Designing a minibinder for a RelE/ParE family toxin

How does a small protein grip a surface crowded with arginine and lysine? Acidic side chains can pair with those charges, but water competes for every pairing. Nonpolar side chains can cover exposed rings and backbone, but only where their shapes fit. That is the problem posed by our target, a type II toxin-antitoxin system RelE/ParE family toxin from Cyanobacteriota. Every structure and binding effect here is computed, and none is measured.

The target sequence: MNYELEIKAEALADLEGLTQVVRDRIATKINWLAENFEYITPQPLTGNLTFLYKLRVGDYRVLYSFSTEKKIITVHQIGHRRDIYRA

The starting binder, 81 residues long: GEEEEEESLEQRRARYFTIVDEAVDKNYDELEREYAKKYGSAEGMDEYLEKKENQYIDEALASGDKNYENPDKILDFILGQ

The two are predicted to dock like this:
Amino acid sequence: MNYELEIKAEALADLEGLTQVVRDRIATKINWLAENFEYITPQPLTGNLTFLYKLRVGDYRVLYSFSTEKKIITVHQIGHRRDIYRA
Amino acid sequence: GEEEEEESLEQRRARYFTIVDEAVDKNYDELEREYAKKYGSAEGMDEYLEKKENQYIDEALASGDKNYENPDKILDFILGQ
């Protein structure tokens, strides 16, 4: 059962700042996440204040939230693992 | 099989994906350093990791050996040891 993807404007801008090879890898992994989400244990981001989850794609992290009711994954931010904690 | 304490193939694949992803994420700096030592730079590491992770998961599913859940085994497999 596939989840729908919603990509926030901030995450789209993050993607446009990446090389095409990296963008393609991230897009592939995000689509894989949506197709397989019912079988995946979401990995929470450290800290209770964000209520976000992370997906690792090489050096990059995709920060997302989800609704099981609506079957939607919302991508909020994409960044290098070193930069995610500086925002 | 019964549903009690049994996992489907899809559930097992997702569980191994989670285990492998967590081990790699937690040790990413070390993996990057060791990869760069072996291959001269970090270039190509993302493709290498993806290949190794998929191979590892496939082996874990085929074998049924719970030792594949150990983070040390995962890291050794990725590093080629």

Each trial changes the current lead, meaning the best binder so far.

Trial 1. What follows from A14M/Y28N/E47Y? In the binder's first helix, A14 touches target Y39, while Y28 lies against target R56, G58, D59 and R81 and hydrogen bonds to D59. In the second helix, E47 forms a salt bridge with target R25.

Prediction: Modelled binding is weaker, so the starting design stays. The variant has no reliable placement on the target. Losing the ring or the salt bridge could be responsible, but the changes cannot be separated.

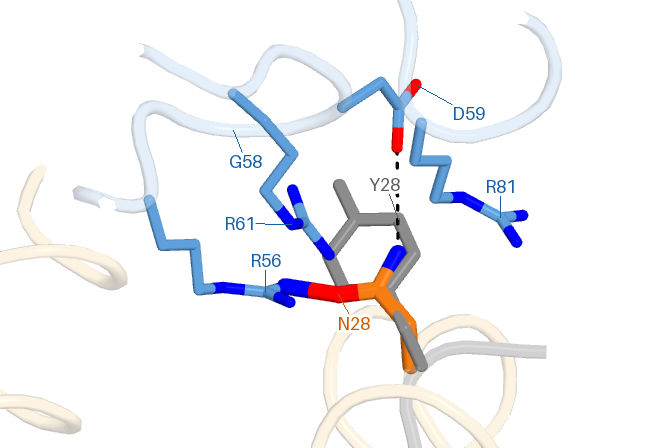
Y28N beside target R56, G58, D59 and R81, with the old side chain gray, the new one orange and target residues blue. Throughout, dashed lines are the polar contacts of just the one model drawn; the description keeps to bonds found in a majority of the models.

Trial 2. How about E10I/D25Q/D29E, all in the first helix? E10 grazes target Y39, D25 pairs with target K54 and R61 and touches R56, and D29 pairs with target R81.

Prediction: This variant is inferior by the score and is dropped. Its position is uncertain. Glutamine lacks aspartate's charge and glutamate reaches farther, so either change may upset the pairing.

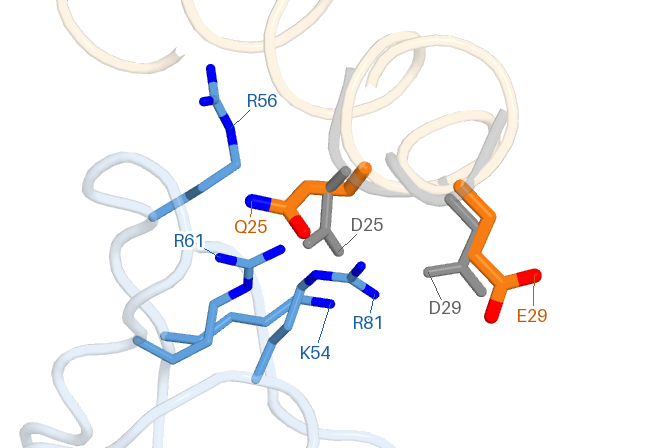
D25Q/D29E overlaid on the earlier pose, with target K54, R56, R61 and R81.

Trial 3. What does D46Y do alone? D46, in the second helix, rests on target G58, near the like charge of target D59.

Prediction: Computed binding is far stronger, and this becomes the current lead. Y46 lies against target R25, V57 and G58. It probably relieves repulsion while covering more surface, a gain that comes even though binder Y28 loses its hydrogen bonds to target D59.

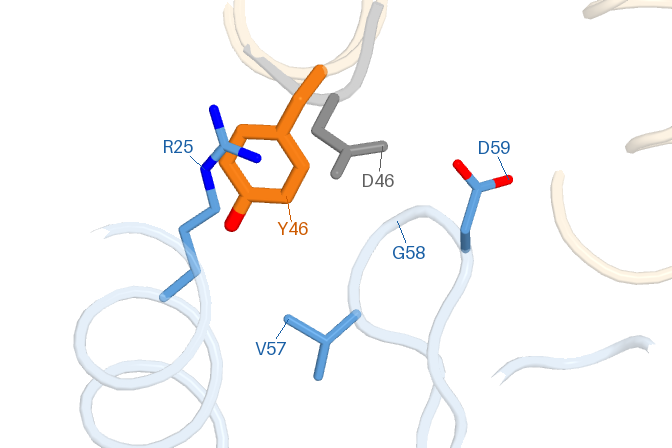
D46Y with target R25, V57, G58 and D59.

Trial 4. What comes of Q11Y/Y28L? Q11, in the first helix, touches target Y39, and Y28 now rests on target G58 and R81.

Prediction: The pair is far inferior by the score and is not kept. No dependable arrangement emerges. Leucine may be a poor substitute for a flat ring beside arginine, though the added bulk at 11 could also matter.

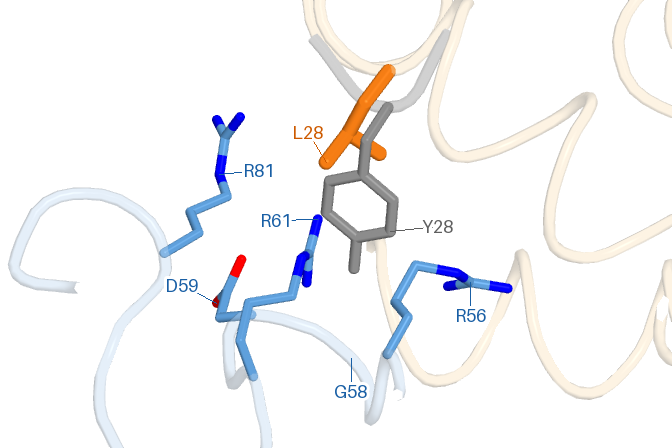
Y28L with target R56, G58, D59 and R81.

Trial 5. And T18S/E22Q/E69S? In the first helix, T18 brushes target T41 and E22 touches target Q43. E69, in a loop, has no lasting contact.

Prediction: Expected binding is about the same, and the current lead stays. S18 hydrogen bonds to the backbone of target T41, and Q22 still touches Q43. A new hydrogen bond may simply replace one to water.

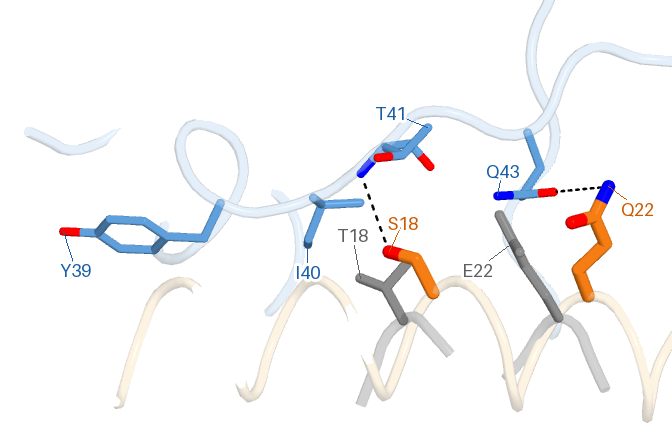
T18S/E22Q with target Y39, I40, T41 and Q43.

Trial 6. What is the effect of E7L, at a binder loop position with no regular target contact?

Prediction: The designs are roughly level by the score, so E7 stays. Leucine makes no consistent contact either, which probably explains the tie.

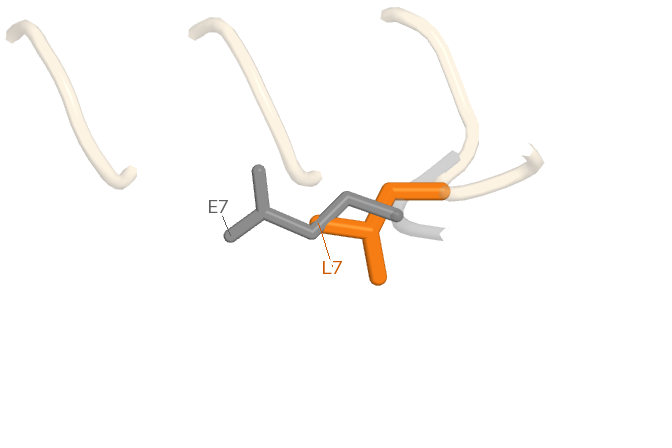
E7L, with the old binder laid onto the new pose and no target residue near enough to draw.

Trial 7. How does Y46W fare, putting a larger ring where tyrosine meets target R25, V57 and G58?

Prediction: Modelled binding is weaker, and tyrosine stays. W46 keeps those neighbors and adds target V22 and Y60. Elsewhere, binder Y28 regains a hydrogen bond to target D59, while binder E22 leaves target Q43. The contacts do not explain the decline, and they show that touching more need not help.

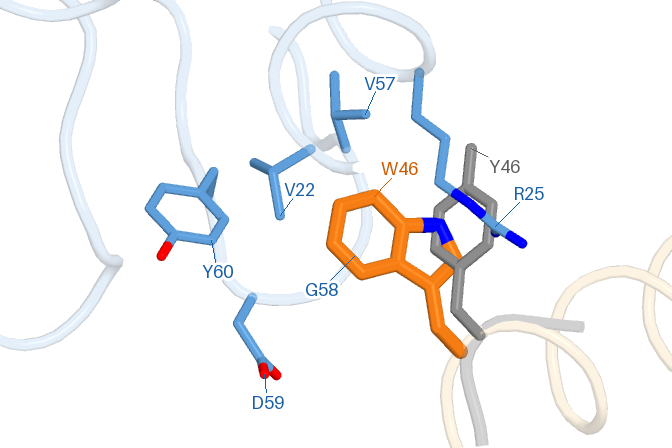
Y46W with target V22, R25, V57, G58 and Y60.

Trial 8. What happens with E22K/Y46E/G80A? E22 touches target Q43, Y46 covers target R25, V57 and G58, and G80 sits in a loop without a steady partner.

Prediction: Far weaker binding is computed, and the variant is dropped. K22 still meets Q43, but E46 touches only G58, and binder E47 loses its salt bridge to target R25. Returning an acid to 46 probably undoes the ring's benefit.

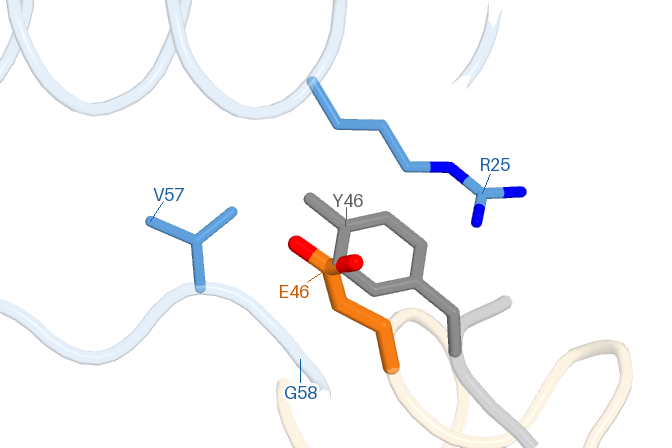
Y46E with target R25, V57 and G58.

Trial 9. What of A14K/Y28R/E47K? A14 touches target Y39, Y28 rests on target G58 and R81, and E47 pairs with target R25.

Prediction: By the score this is far inferior, and the current lead holds. The binder finds no trustworthy position. Each change adds positive charge facing a basic surface, making repulsion a likely cause.

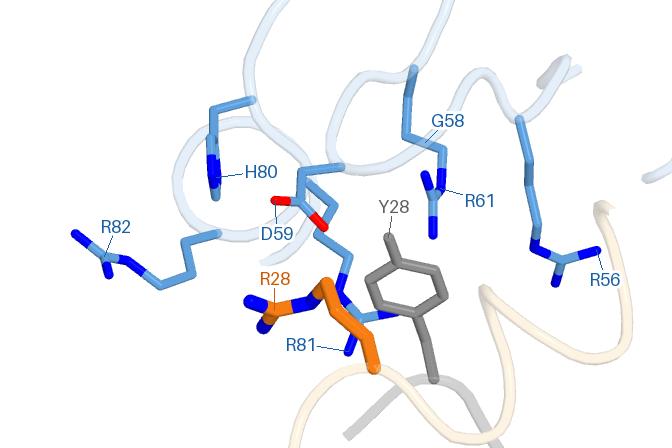
Y28R with target R56, D59, R61, R81 and R82.

Trial 10. Where does E22Q/A42D/E53I take us? E22 touches target Q43, A42 is a loop residue without a stable contact, and E53, in the second helix, forms a salt bridge with target R56.

Prediction: Computed binding is stronger, and all three changes enter the current lead. Q22 hydrogen bonds to Q43, and D42 has no steady partner. I53 only skims R56, which binder D21 now lies against. The new contacts may help, but E22Q was also part of the neutral trial 5, so no single change earns the credit.

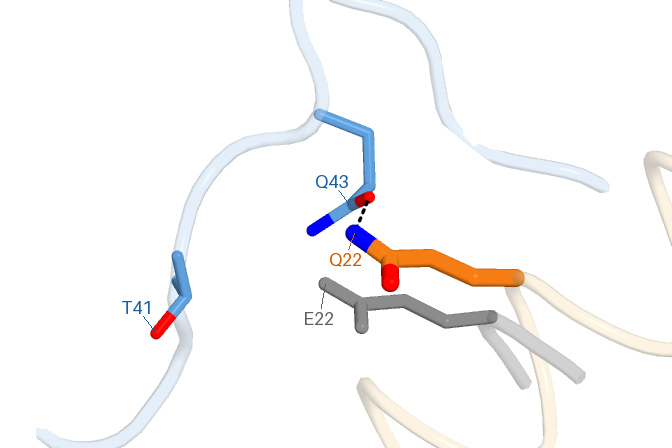
E22Q with target T41 and Q43.

Trial 11. What results from Y46F/E47Q/E50I, all in the second helix? Y46 covers target R25, V57 and G58, E47 pairs with R25, and E50 now pairs with target K29.

Prediction: Expected binding is far weaker, and none of these is kept. The complex cannot be modelled with confidence. Removing the acids plausibly costs attraction, and the role of tyrosine's hydroxyl remains unresolved.

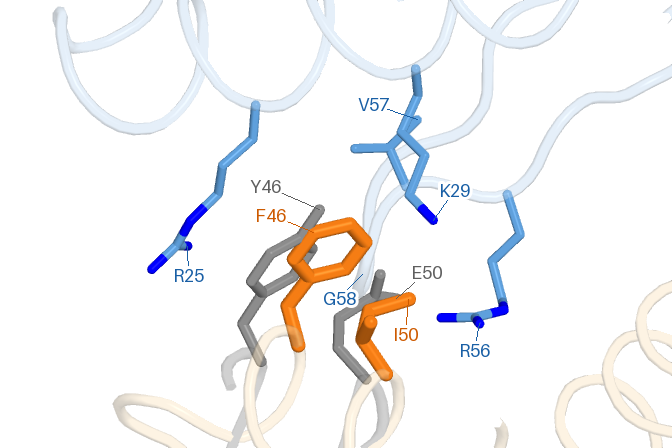
Y46F/E50I overlaid on the earlier pose, with target R25, K29, R56, V57 and G58.

Trial 12. How about F17G/T18S/A36K, along the first helix? F17 lies against target W32, T18 lightly touches target T41 and Q43, and A36 has no lasting contact.

Prediction: The variant is superior by the score and becomes the current lead. S18 touches target I40 and hydrogen bonds to the T41 backbone, while G17 and K36 lack steady partners. Binder A14 gains target N36, though Y46 loses target V57 and E50 loses target K29. Removing the ring may let the helix settle differently, but that change is never tested alone.

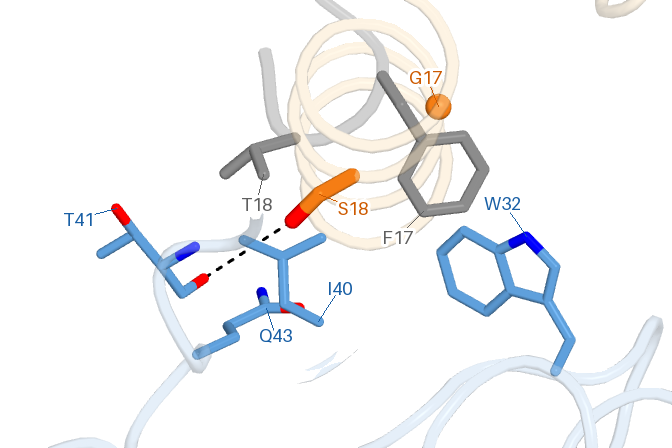
T18S/F17G with target W32, I40, T41 and Q43.

Trial 13. What does Q11E/Q22K/Y28F bring? Q11 touches target Y39, and Q22 meets target Q43 and hydrogen bonds to the T41 backbone. Y28 lies against target R56, G58, D59 and R81, again hydrogen bonding to D59.

Prediction: Modelled binding is far weaker, leaving the current lead in place. There is no reliable structure to inspect. Phenylalanine lacks the hydroxyl for bonding to D59, but the new charges at 11 and 22 may also contribute.

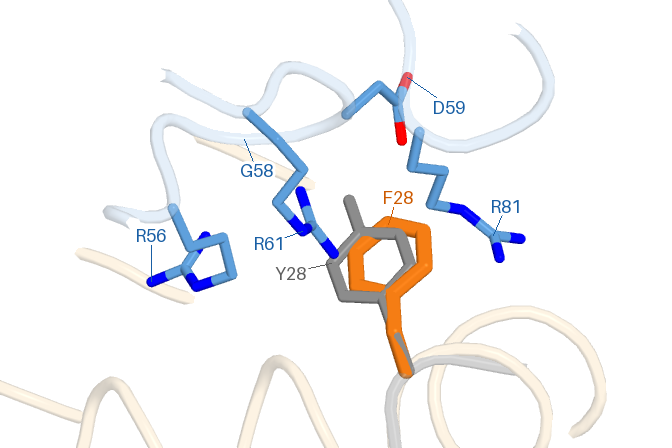
Y28F overlaid on the earlier pose, with target R56, G58, D59 and R81.

Trial 14. What about E7L/L75I? Neither E7 in its loop nor L75 in the third helix regularly touches the target.

Prediction: Stronger binding is computed, and both changes join the current lead. L7 now rests on target Y39, binder A14 gains target W32, and I75 has no steady contact. Leucine suits an aromatic neighbor, yet E7L alone was neutral in trial 6. Any benefit from it may depend on the intervening changes or on L75I.

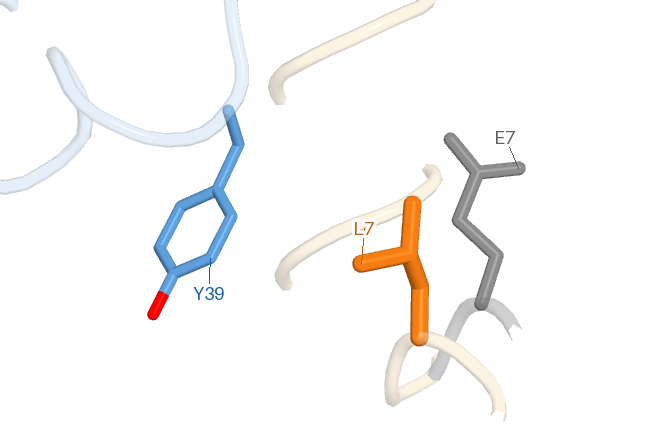
E7L with target Y39.

Trial 15. How does Y46R fare, given that Y46 now lies against target R25 and G58?

Prediction: It is far inferior by the score, so tyrosine stays. No convincing bound position emerges. Arginine probably both forfeits the ring's fit and repels target R25.

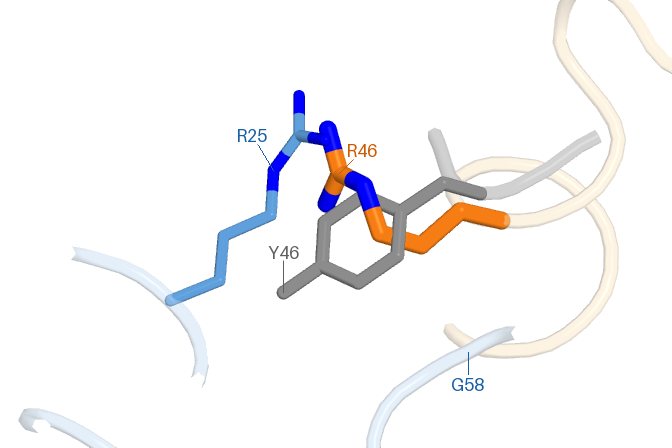
Y46R with target R25 and G58.

Trial 16. What follows from D25A/Y46N? D25 pairs with target K54 and R61, hydrogen bonds to Q43 and touches R56. Y46 covers target R25 and G58.

Prediction: Expected binding is far weaker, and the pair is dropped. Its placement is uncertain. Alanine cannot form salt bridges and asparagine offers less surface than tyrosine, so either loss could matter.

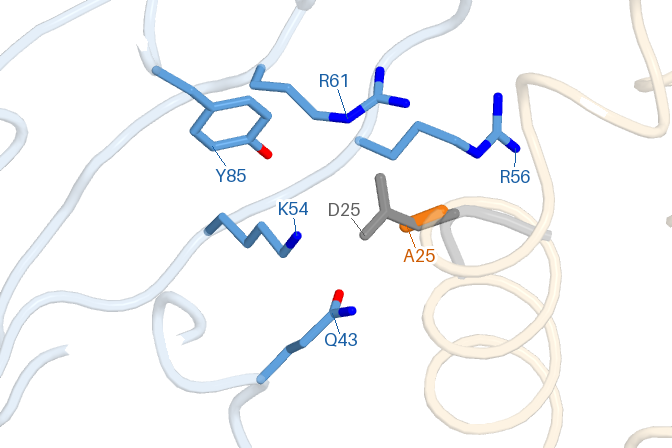
D25A overlaid on the earlier pose, with target Q43, K54, R56 and R61.

The best design overall comes from trial 14 and carries E7L/F17G/T18S/E22Q/A36K/A42D/D46Y/E53I/L75I. Its predicted binding is far stronger than that of the starting design, and its interface is modelled with confidence.

Its sequence: GEEEEELSLEQRRARYGSIVDQAVDKNYDELEREYKKKYGSDEGMYEYLEKKINQYIDEALASGDKNYENPDKIIDFILGQ

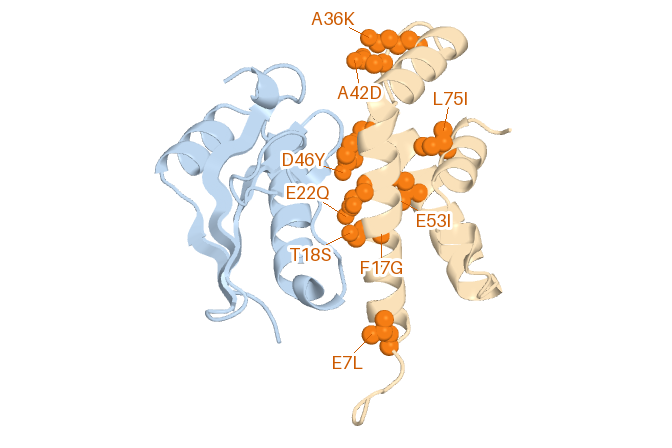
The final complex, with the target pale blue, the binder pale orange and side chains that differ from the start as orange spheres.

What, then, does this target want? The predictions most clearly favor tyrosine at binder position 46, against target R25 and G58. It outperforms aspartate, tryptophan and arginine in single changes. They also favor keeping binder Y28 beside target R56, G58, D59 and R81, although every replacement there comes with other changes.

Around these rings, the favored design matches binder acids to target bases: D21 with K29 and R56, D25 with K54 and R61, D29 and E32 with R81, E47 with R25, and E50 with R56. Along the target's stretch from W32 to Q43, it uses uncharged side chains: L7 and Q11 at Y39, the small A14 at W32 and N36, S18 at I40, and Q22 at T41 and Q43. Binder F17 and E53 prove dispensable in the combinations tried.

The predictions argue against a charge at 46, and against combinations that replace Y28, remove the acids at 25, 47 or 50, or turn new positive charges toward this basic surface.